Nanobody design against the regulator MntR

The target is the transcriptional regulator MntR from the PVC group of bacteria, possibly a single domain of it. The site is mostly helical and rich in acidic side chains, with histidines and hydrophobic patches among them.

Target sequence: MSAPNYQRIRSDHASEVAEDYVEAIADAIDRSGQCRAIDLVHHFDVTHATVSNTVGRLQRDGFVLTKPYQPIELTAKGKRLATQSRQRHEIVERFLRKLGISERAAAIDTEGIEHHVSKETLSAMKHVLEHGWPQE

Starting nanobody: QVQLVESGGGLVRTGGSLRLSCAASGSFFLSYRVKWYRQAPGLQREWIATISRYEPNKYASSVEGRFTGSRENEETVYLYLNNLEPEDTAVYYCEVKYRRRGLKYWGQGTQVTVSS

Predicted complex (target, then binder):
């Protein structure tokens, strides 16, 4: 039996998946002008059925707009989430680099923790990046 | 430094079981996606399983029903090998992919040997 309470705290995976998807959609639109389901299939290395199911859930939750045979679009809510996710990623990664963590390790660790950083922690990280370490 | 390490291989008899693990040494976190491959002597590397945060676990038909992947925490992915046969003898590798920056790593592999 796995450790249910720890995994349940960590298993807010629907929120993590939503953040990752809207970010990937935004990136595809920035890169090539549109996001197609196949772009997400390749990015996440998942089946087309999985992308369809996930995008359908994102549409029900108000993050994306999709129609058959048309590109996937972000709503205003989806764009805000994508922007927040990108900014959070940058803050966490730069903070780890400021700690002296190598570029490779910082990228790996950022991906692992970025979805679970509280607003208080993120604000503290951002403060250190802008103003340096707090007084000892 | 972060290093990718497979472990849990060994010698077992036909019908036996093993538990392989894949972990990033020196890290608290393993990636969104772990794929397991194996390579028997003289053969090409064969995909056998994918454990992902984005979809249910997938298995090659050659191992489906006998092998089961599990992510029990953020640090380690397991592959349970059941009802092993001599044809399962191979070096087993995990591959991890991190979503951003295209970072992709292989471990050095762990040997599984199944005797008659």
């Amino acid at each position: 039996m796995s450790a249910p309470n720890y995994q349940r705290i960590r298993s807010d995976h629907a929120s993590e998946v939503a953040e990752d998807y809207v970010e990937a959609i935004a990136d595809a639109i920035d890169r090539s002008g549109q996001c197609r389901a196949i772009d997400l299939v390749h990015h996440f290395d998942v089946t087309h059925a999985t992308v369809s199911n996930t995008v359908g859930r994102l549409q029900r939750d108000g993050f994306v707009l999709t129609k058959p045979y048309q590109p996937i679009e972000l709503t205003a809510k989806g764009k805000r989430l994508a922007t927040q996710s990108r900014q959070r990623h940058e803050i966490v990664e730069r903070f780890l680099r400021k700690l002296g963590i190598s570029e490779r390790a910082a990228a790996i660790d950022t991906e692992g923790i970025e979805h679970h950083v509280s607003k208080e922690t993120l604000s503290a990280m951002k403060h250190v990046l802008e103003h340096g370490w707090p007084q000892e | 430094q972060v290093q990718l390490v497979e472990s849990g291989g060994g010698l077992v008899r036909t019908g036996g079981s093993l538990r392989l693990s894949c972990a990033a040494s020196g890290s608290f976190f393993l990636s969104y996606r772990v794929k397991w491959y194996r390579q028997a002597p003289g053969l090409q590397r064969e995909w056998i399983a994918t454990i992902s945060r984005y979809e249910p676990n997938k298995y090659a038909s050659s191992v489906e029903g006998r092998f089961t992947g599990s992510r029990e925490n953020e640090e380690t992915v397991y592959l349970y090998l059941n009802n092993l046969e001599p044809e399962d003898t191979a070096v087993y590798y995990c591959e991890v992919k991190y979503r951003r920056r295209g970072l992709k790593y292989w471990g050095q592999g762990t040997q599984v040997t199944v005797s008659s």

Numbering is sequential along each chain, not by an antibody scheme. Every structure here, and every gain, loss or tie, is computed rather than measured. Each round alters the working design, the best nanobody so far, and is compared with it. Changed residues are always the nanobody's, and the partners they touch are the target's.

Q: What happens with glycine in place of Tyr32 and histidine in place of Tyr54? Tyr32, in CDR1, grazes target Asp20 and Glu111. Tyr54, in CDR2, rests against Val17, Asp20 and Phe44 and hydrogen-bonds to Asp20.

A: The variant is far less likely to bind, by the model, and has no reliable placement. Histidine may be too short to replace Tyr54, and glycine may loosen CDR1.

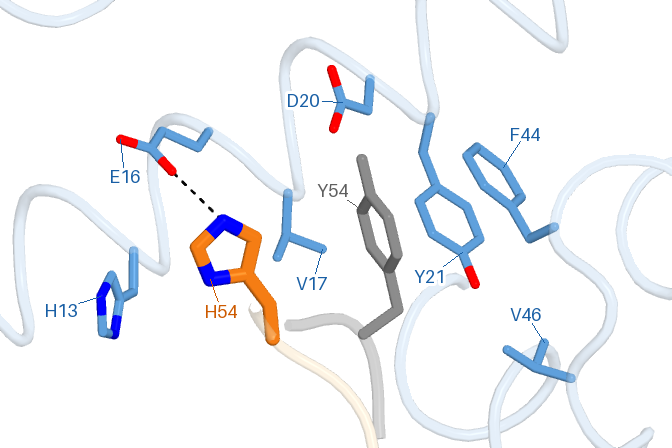
Histidine in place of Tyr54 near target Val17, Asp20 and Phe44, with the old side chain gray, the new one orange and target residues blue. Here and below, any dashes link polar atoms that lie close in one sampled model; the text goes by what most predictions agree on, which may be fewer bonds.

Q: How about lysine in place of Tyr54 and serine in place of Arg101? The tyrosine covers target Val17 and Phe44, while the CDR3 arginine forms salt bridges with Glu93 and Glu103.

A: The calculation strongly disfavors the pair and leaves its position uncertain. Losing either the ring or the charge pairing could be responsible.

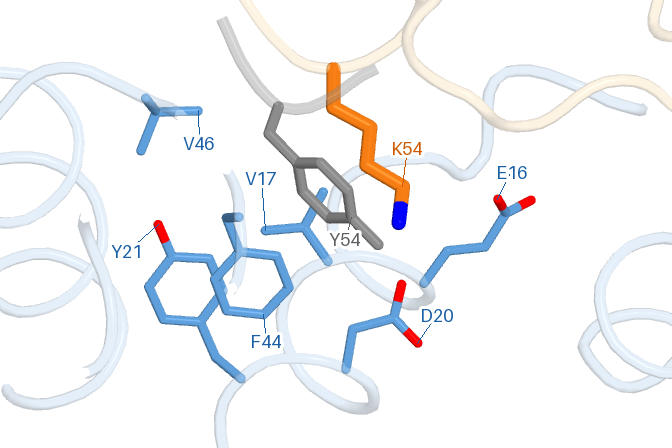
Lysine in place of Tyr54, overlaid on the earlier pose, near target Val17, Asp20 and Phe44.

Q: What follows from aspartate in place of Glu55 and serine in place of Arg99? Glu55 lies against target Val46 and Thr50, hydrogen-bonding to Thr50 and the Thr47 backbone. Arg99 pairs with Asp20, Glu23 and Glu114, leans on His43 and Phe44, and bonds to Glu111 through its backbone.

A: The modelled interaction gets much weaker, with no dependable pose. Aspartate keeps the charge with less reach, while serine probably leaves the acidic cluster unpartnered.

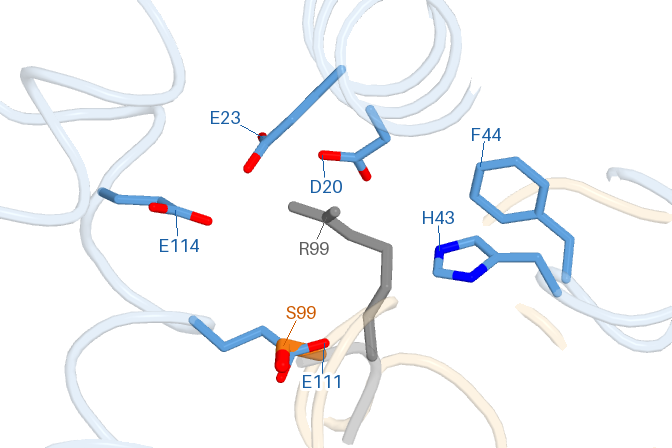
Serine in place of Arg99, overlaid on the earlier pose, near target Asp20, Glu23 and Glu114.

Q: What of asparagine in place of Ser27 and proline in place of Glu55? Ser27, in CDR1, hydrogen-bonds to target Asp109, and Glu55 to Thr47 and Thr50.

A: This is expected to be a much weaker binder, and its orientation is unresolved. Proline cannot make glutamate's side-chain bonds and may distort CDR2, though asparagine could share the blame.

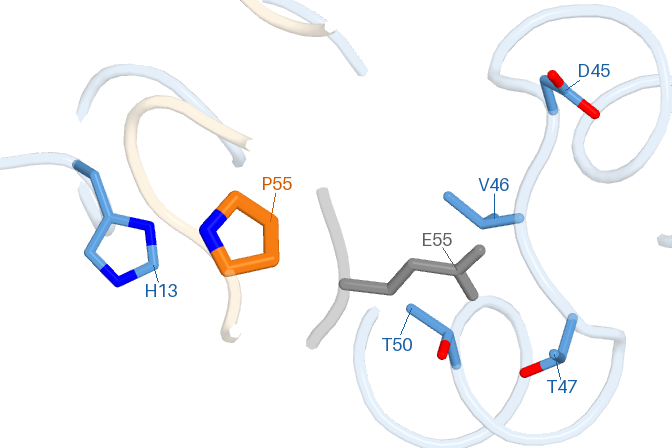
Proline in place of Glu55, near target Val46, Thr47 and Thr50.

Q: How does the design fare with leucine in place of Tyr54 and tryptophan in place of Tyr98? Tyr54 meets target Val17, Asp20 and Phe44, and Tyr98, in CDR3, sits against Ile108 and Glu111.

A: The changes are predicted to impair binding, and no trustworthy pose emerges. Leucine stays hydrophobic but cannot hydrogen-bond to Asp20, and tryptophan may be too bulky.

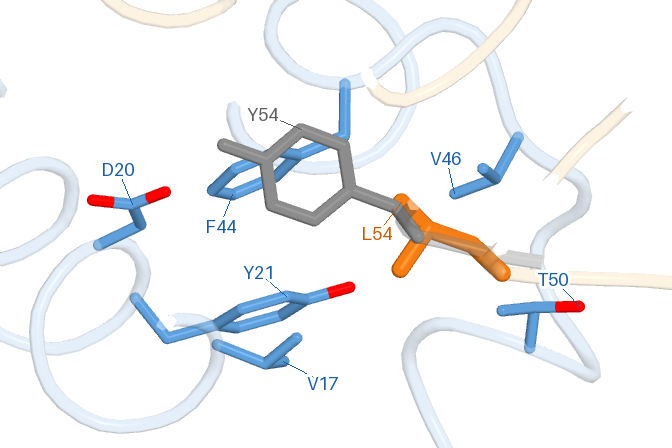
Leucine in place of Tyr54, near target Val17, Asp20 and Phe44.

Q: What about valine in place of Phe29 and aspartate in place of Tyr98? Phe29, in CDR1, lies on target Glu111 and Gly112, and Tyr98 on Ile108 and Glu111.

A: By the model, binding becomes far less likely, with no settled arrangement. A negative charge beside Glu111 is a plausible cause, although valine's effect is unknown.

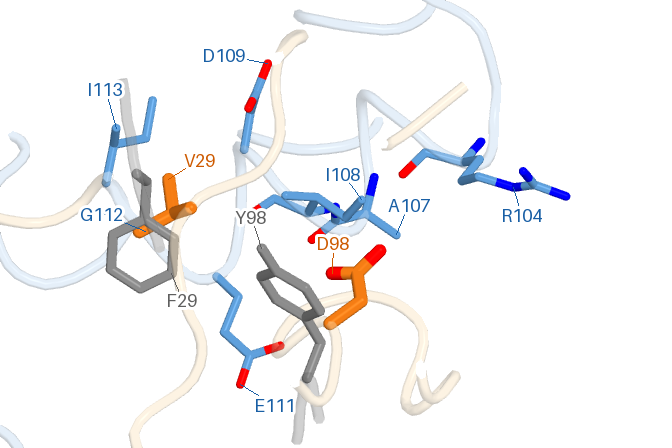
Valine in place of Phe29 and aspartate in place of Tyr98, overlaid on the earlier pose, near target Ile108, Glu111 and Gly112.

Q: What comes of leucine in place of Lys58 and threonine in place of Tyr98? Lys58, in CDR2, only brushes target Thr47, while Tyr98 contacts Ile108 and Glu111.

A: The result is probably a weaker binder, by prediction. Leu58 settles against Thr47, and Thr98 against Ala107 and Glu111. Nanobody Arg99 adds packing on Glu111, and Tyr105 bonds to the target's Arg104 backbone. Reduced coverage of Ile108 might offset these gains.

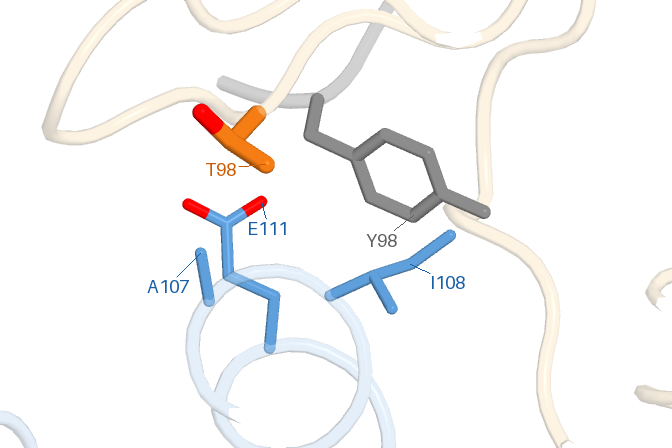
Threonine in place of Tyr98, near target Ala107, Ile108 and Glu111.

Q: What happens with methionine in place of both Tyr54 and Glu55? These neighbors hydrogen-bond to target Asp20, Thr47 and Thr50 and cover Val17 and Val46.

A: Binding is predicted to suffer greatly, and the model cannot place the nanobody with confidence. Methionine can pack, but presumably cannot replace the polar bonds.

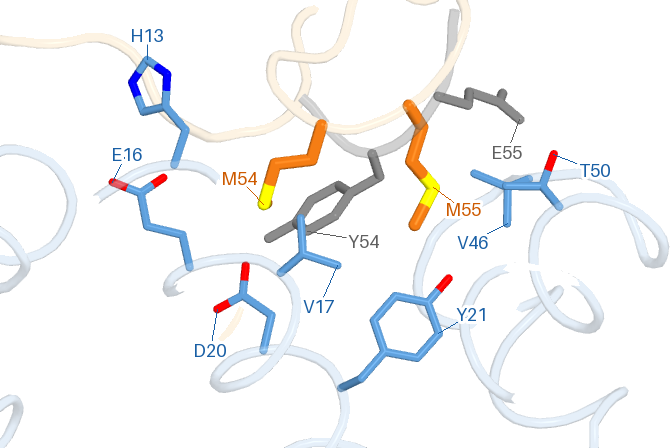
Methionine in place of Tyr54 and Glu55, near target Val17, Asp20, Val46 and Thr50.

Q: And arginine in place of Tyr98 with asparagine in place of Arg100? Tyr98 touches target Ile108 and Glu111. Arg100 pairs with Glu23 and both packs against and hydrogen-bonds to His89.

A: The variant is heavily disfavored by the calculation, with no clear docking. Net charge is unchanged, which suggests that where the arginine sits matters.

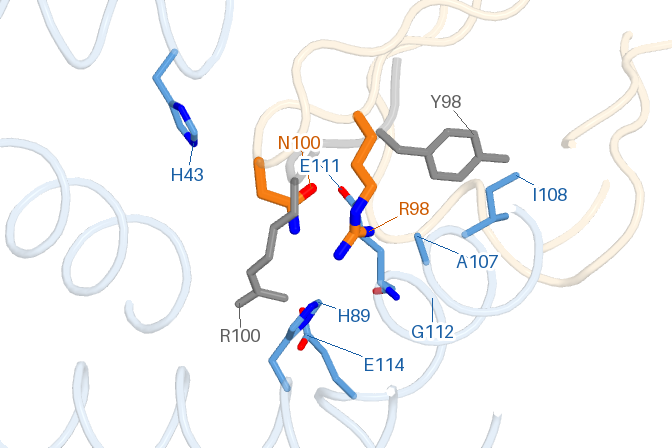
Arginine in place of Tyr98 and asparagine in place of Arg100, overlaid on the earlier pose, near target His89, Ile108 and Glu111.

Q: What is the effect of glycine in place of both Arg99 and Arg100? Together they engage target Asp20, Glu23, His89 and Glu114.

A: A far weaker binder is expected, and the pose is undetermined. Glycines offer the acids no countercharge and probably make CDR3 floppier.

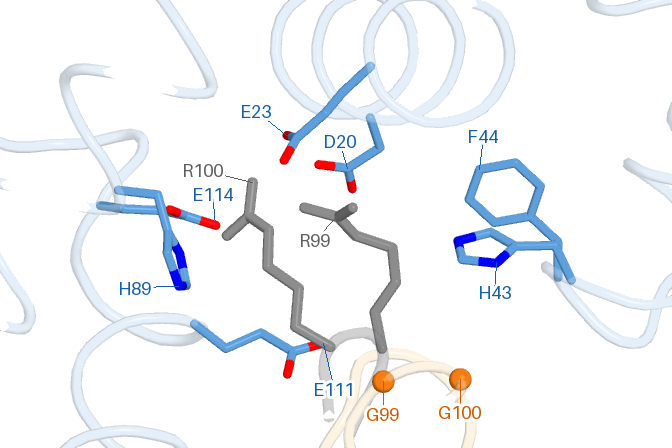
Glycine in place of Arg99 and Arg100, overlaid on the earlier pose, near target Asp20, Glu23, His89 and Glu114.

Q: How about aspartate in place of Tyr32 and lysine in place of Arg100? Tyr32 skims target Asp20 and Glu111, and Arg100 holds Glu23 and His89.

A: The modelled interaction weakens sharply, leaving no credible pose. Aspartate may repel the nearby acids, and lysine, though positive, lacks arginine's flat hydrogen-bonding tip.

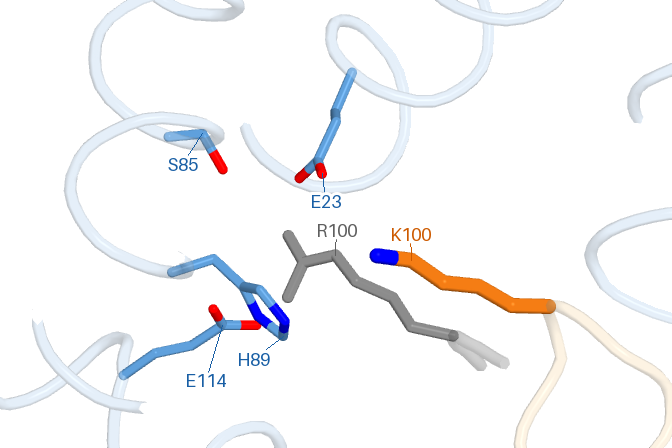
Lysine in place of Arg100, overlaid on the earlier pose, near target Glu23 and His89.

Q: What follows from threonine in place of Glu55 and tyrosine in place of Arg100? Glu55 bonds to target Thr47 and Thr50, and Arg100 to Glu23 and His89.

A: The calculation strongly disfavors this pair and finds no firm placement. Threonine may fall short of its partners, and tyrosine cannot form the salt bridge.

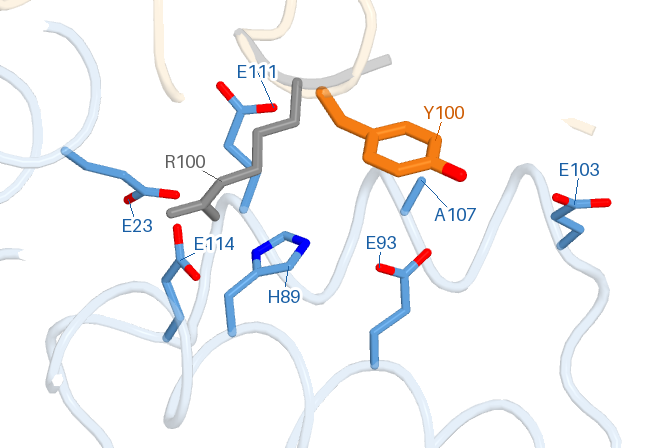
Tyrosine in place of Arg100, overlaid on the earlier pose, near target Glu23, His89 and Glu114.

Q: What of asparagine in place of Tyr98 and proline in place of Arg99? Tyr98 lies on target Ile108 and Glu111, and Arg99 reaches Asp20, Glu23 and Glu114.

A: The nanobody is much less likely to bind, by the model, and its position is unclear. Proline is the likelier culprit, since it removes the charge and constrains the backbone.

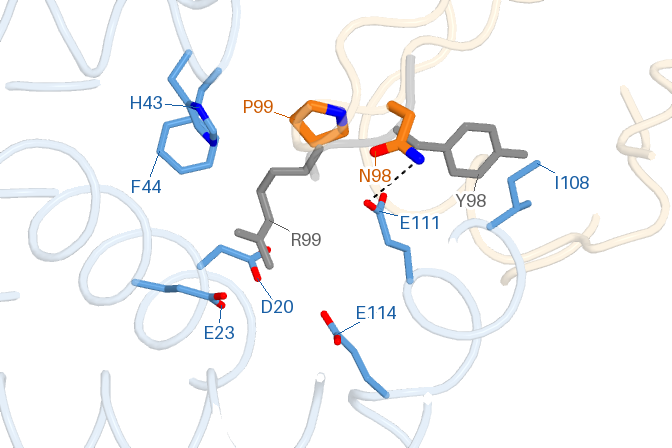
Asparagine in place of Tyr98 and proline in place of Arg99, near target Asp20, Glu23, Ile108 and Glu111.

Q: What happens with tyrosine in place of Phe29 and lysine in place of Arg33? Phe29 rests on target Glu111 and Gly112, and Arg33, in CDR1, packs against and pairs with Asp45.

A: The changes are predicted to impair binding. Tyr29 shifts to Gly112 and Ile113, while Lys33 keeps the Asp45 contacts and adds a bond to its backbone. Nanobody Arg53 and Lys97 gain salt bridges to Asp20 and Asp45, respectively. These contacts do not explain the decline.

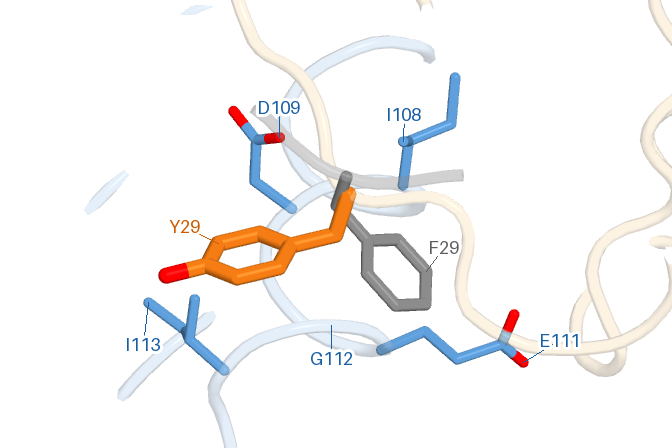
Tyrosine in place of Phe29, near target Glu111, Gly112 and Ile113.

Q: And lysine in place of Tyr54 with glycine in place of Glu55? The originals span target Val17, Asp20, Phe44, Val46 and Thr50.

A: The modelled interaction gets far weaker, without a reliable pose. Lysine could in principle pair with Asp20, but that seems poor compensation for the lost ring and glutamate.

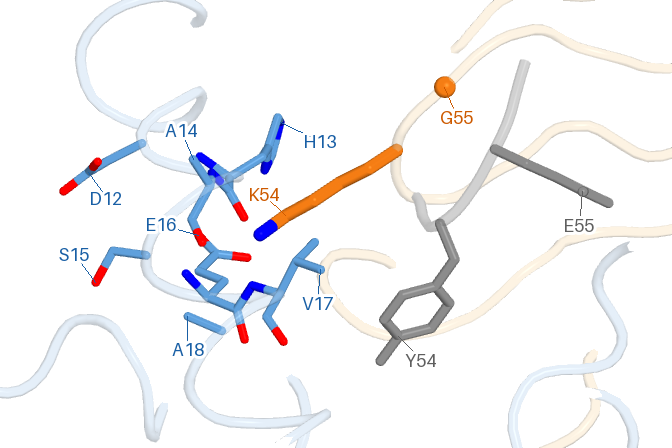
Lysine in place of Tyr54 and glycine in place of Glu55, overlaid on the earlier pose, near target His13, Glu16 and Val17.

Q: What comes of arginine in place of Ser31 and phenylalanine in place of Tyr32? Ser31, in CDR1, has no lasting target contact, and Tyr32 only grazes Asp20 and Glu111.

A: This is expected to be a stronger binder, and it becomes the working design. Arg31 pairs with Glu16, lies on Gly112 and hydrogen-bonds to His116. Phe32 packs against Phe44, though nanobody Arg99 loses its Glu114 salt bridge. The added charge pair, the aromatic packing or both may account for the gain.

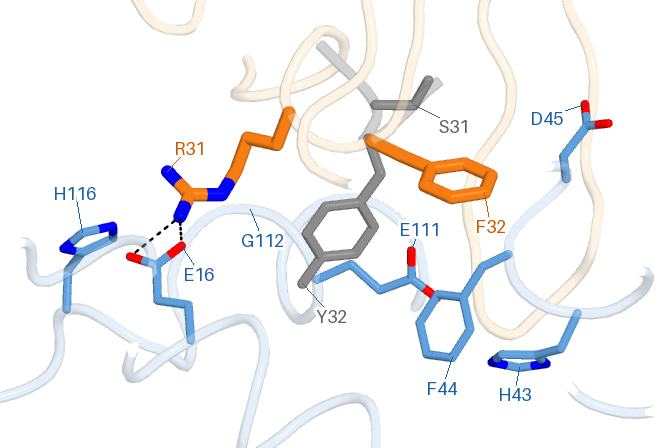
Arginine in place of Ser31 and phenylalanine in place of Tyr32, near target Glu16, Phe44, Gly112 and His116.

Q: How about isoleucine in place of Phe28 and glycine in place of Glu55? Phe28, in CDR1, makes no consistent target contact, while Glu55 engages Val46, Thr47 and Thr50.

A: The calculation disfavors the variant. Ile28 reaches Ile108 and Gly112, but Gly55 hardly meets Val46 and Thr50. Nanobody Arg33 and Lys58 add contacts with Asp45, while Arg99 loses its backbone bond to Glu111. Losing glutamate's hydrogen bonds probably outweighs the additions.

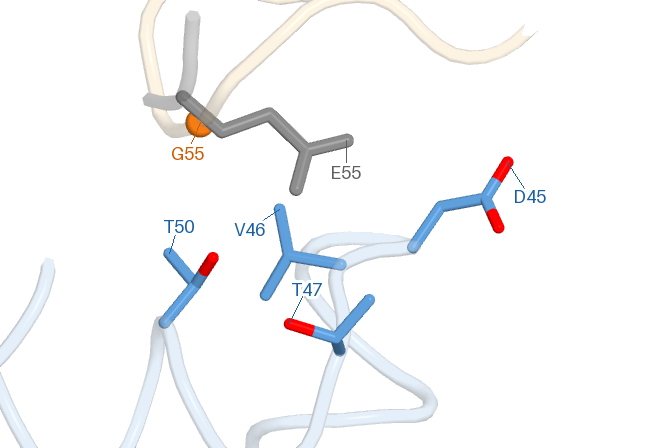
Glycine in place of Glu55, near target Val46, Thr47 and Thr50.

Q: What happens with isoleucine in place of Phe29 and asparagine in place of Tyr98? In the working design, Phe29 has no steady target contact, and Tyr98 lies on Ile108 and Glu111.

A: The pair is predicted to improve binding greatly and is kept. Ile29 packs against Ile108, while Asn98 only brushes Ala107 and Ile108. Nanobody Arg99 and Arg100 gain salt bridges to Glu111. Arg99 gives up its Glu23 pairing and backbone bond to Glu111, and nanobody Leu103 leaves Ile108. The smaller asparagine may open Glu111 to the arginines while isoleucine covers Ile108, but neither change is tested alone.

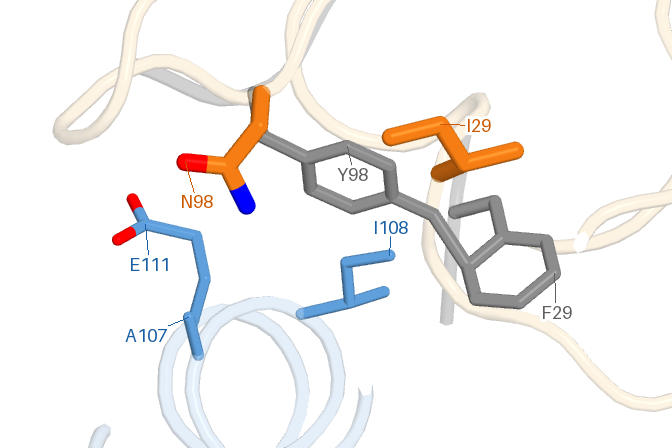
Isoleucine in place of Phe29 and asparagine in place of Tyr98, near target Ala107, Ile108 and Glu111.

The best design overall carries Ile29, Arg31, Phe32 and Asn98. It has a confidently modelled interface and is expected to be a far stronger binder than the start.

Final nanobody: QVQLVESGGGLVRTGGSLRLSCAASGSFILRFRVKWYRQAPGLQREWIATISRYEPNKYASSVEGRFTGSRENEETVYLYLNNLEPEDTAVYYCEVKNRRRGLKYWGQGTQVTVSS

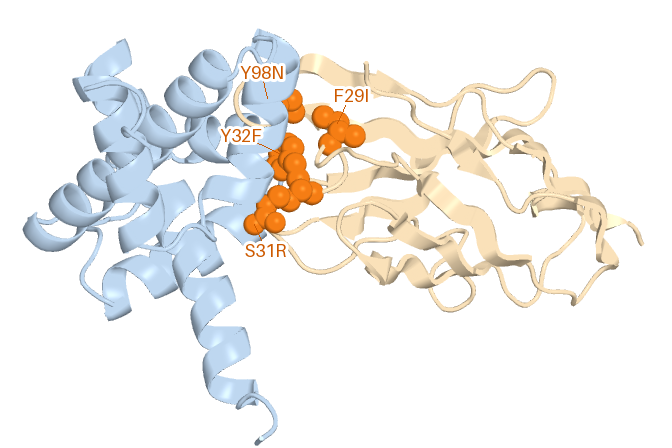
The final complex, target pale blue and nanobody pale orange, with side chains that differ from the start as orange spheres.

Q: What does this target want from a binder?

A: The predictions favor long, positive side chains facing its acids. In CDR3, Arg99 pairs with target Asp20 and Glu111, Arg100 with Glu23, Glu111 and Glu114, and Arg101 with Glu93 and Glu103. Nanobody Arg31 and Arg53 meet Glu16, while Arg33 and Lys35 meet Asp45.

They also favor hydrophobic cover, with nanobody Phe28 on target Gly112 and Ile113, Ile29 on Ile108, and Phe32 on Phe44. In CDR2, Tyr54 and Glu55 combine packing with hydrogen bonds to Asp20, Thr47 and Thr50. Position 98 can be small and neutral, at least alongside Ile29.

The calculations argue against replacing Tyr54, Glu55 or the CDR3 arginines, and against acids at positions 32 and 98. Because changes always come in pairs, each single-position preference remains an inference.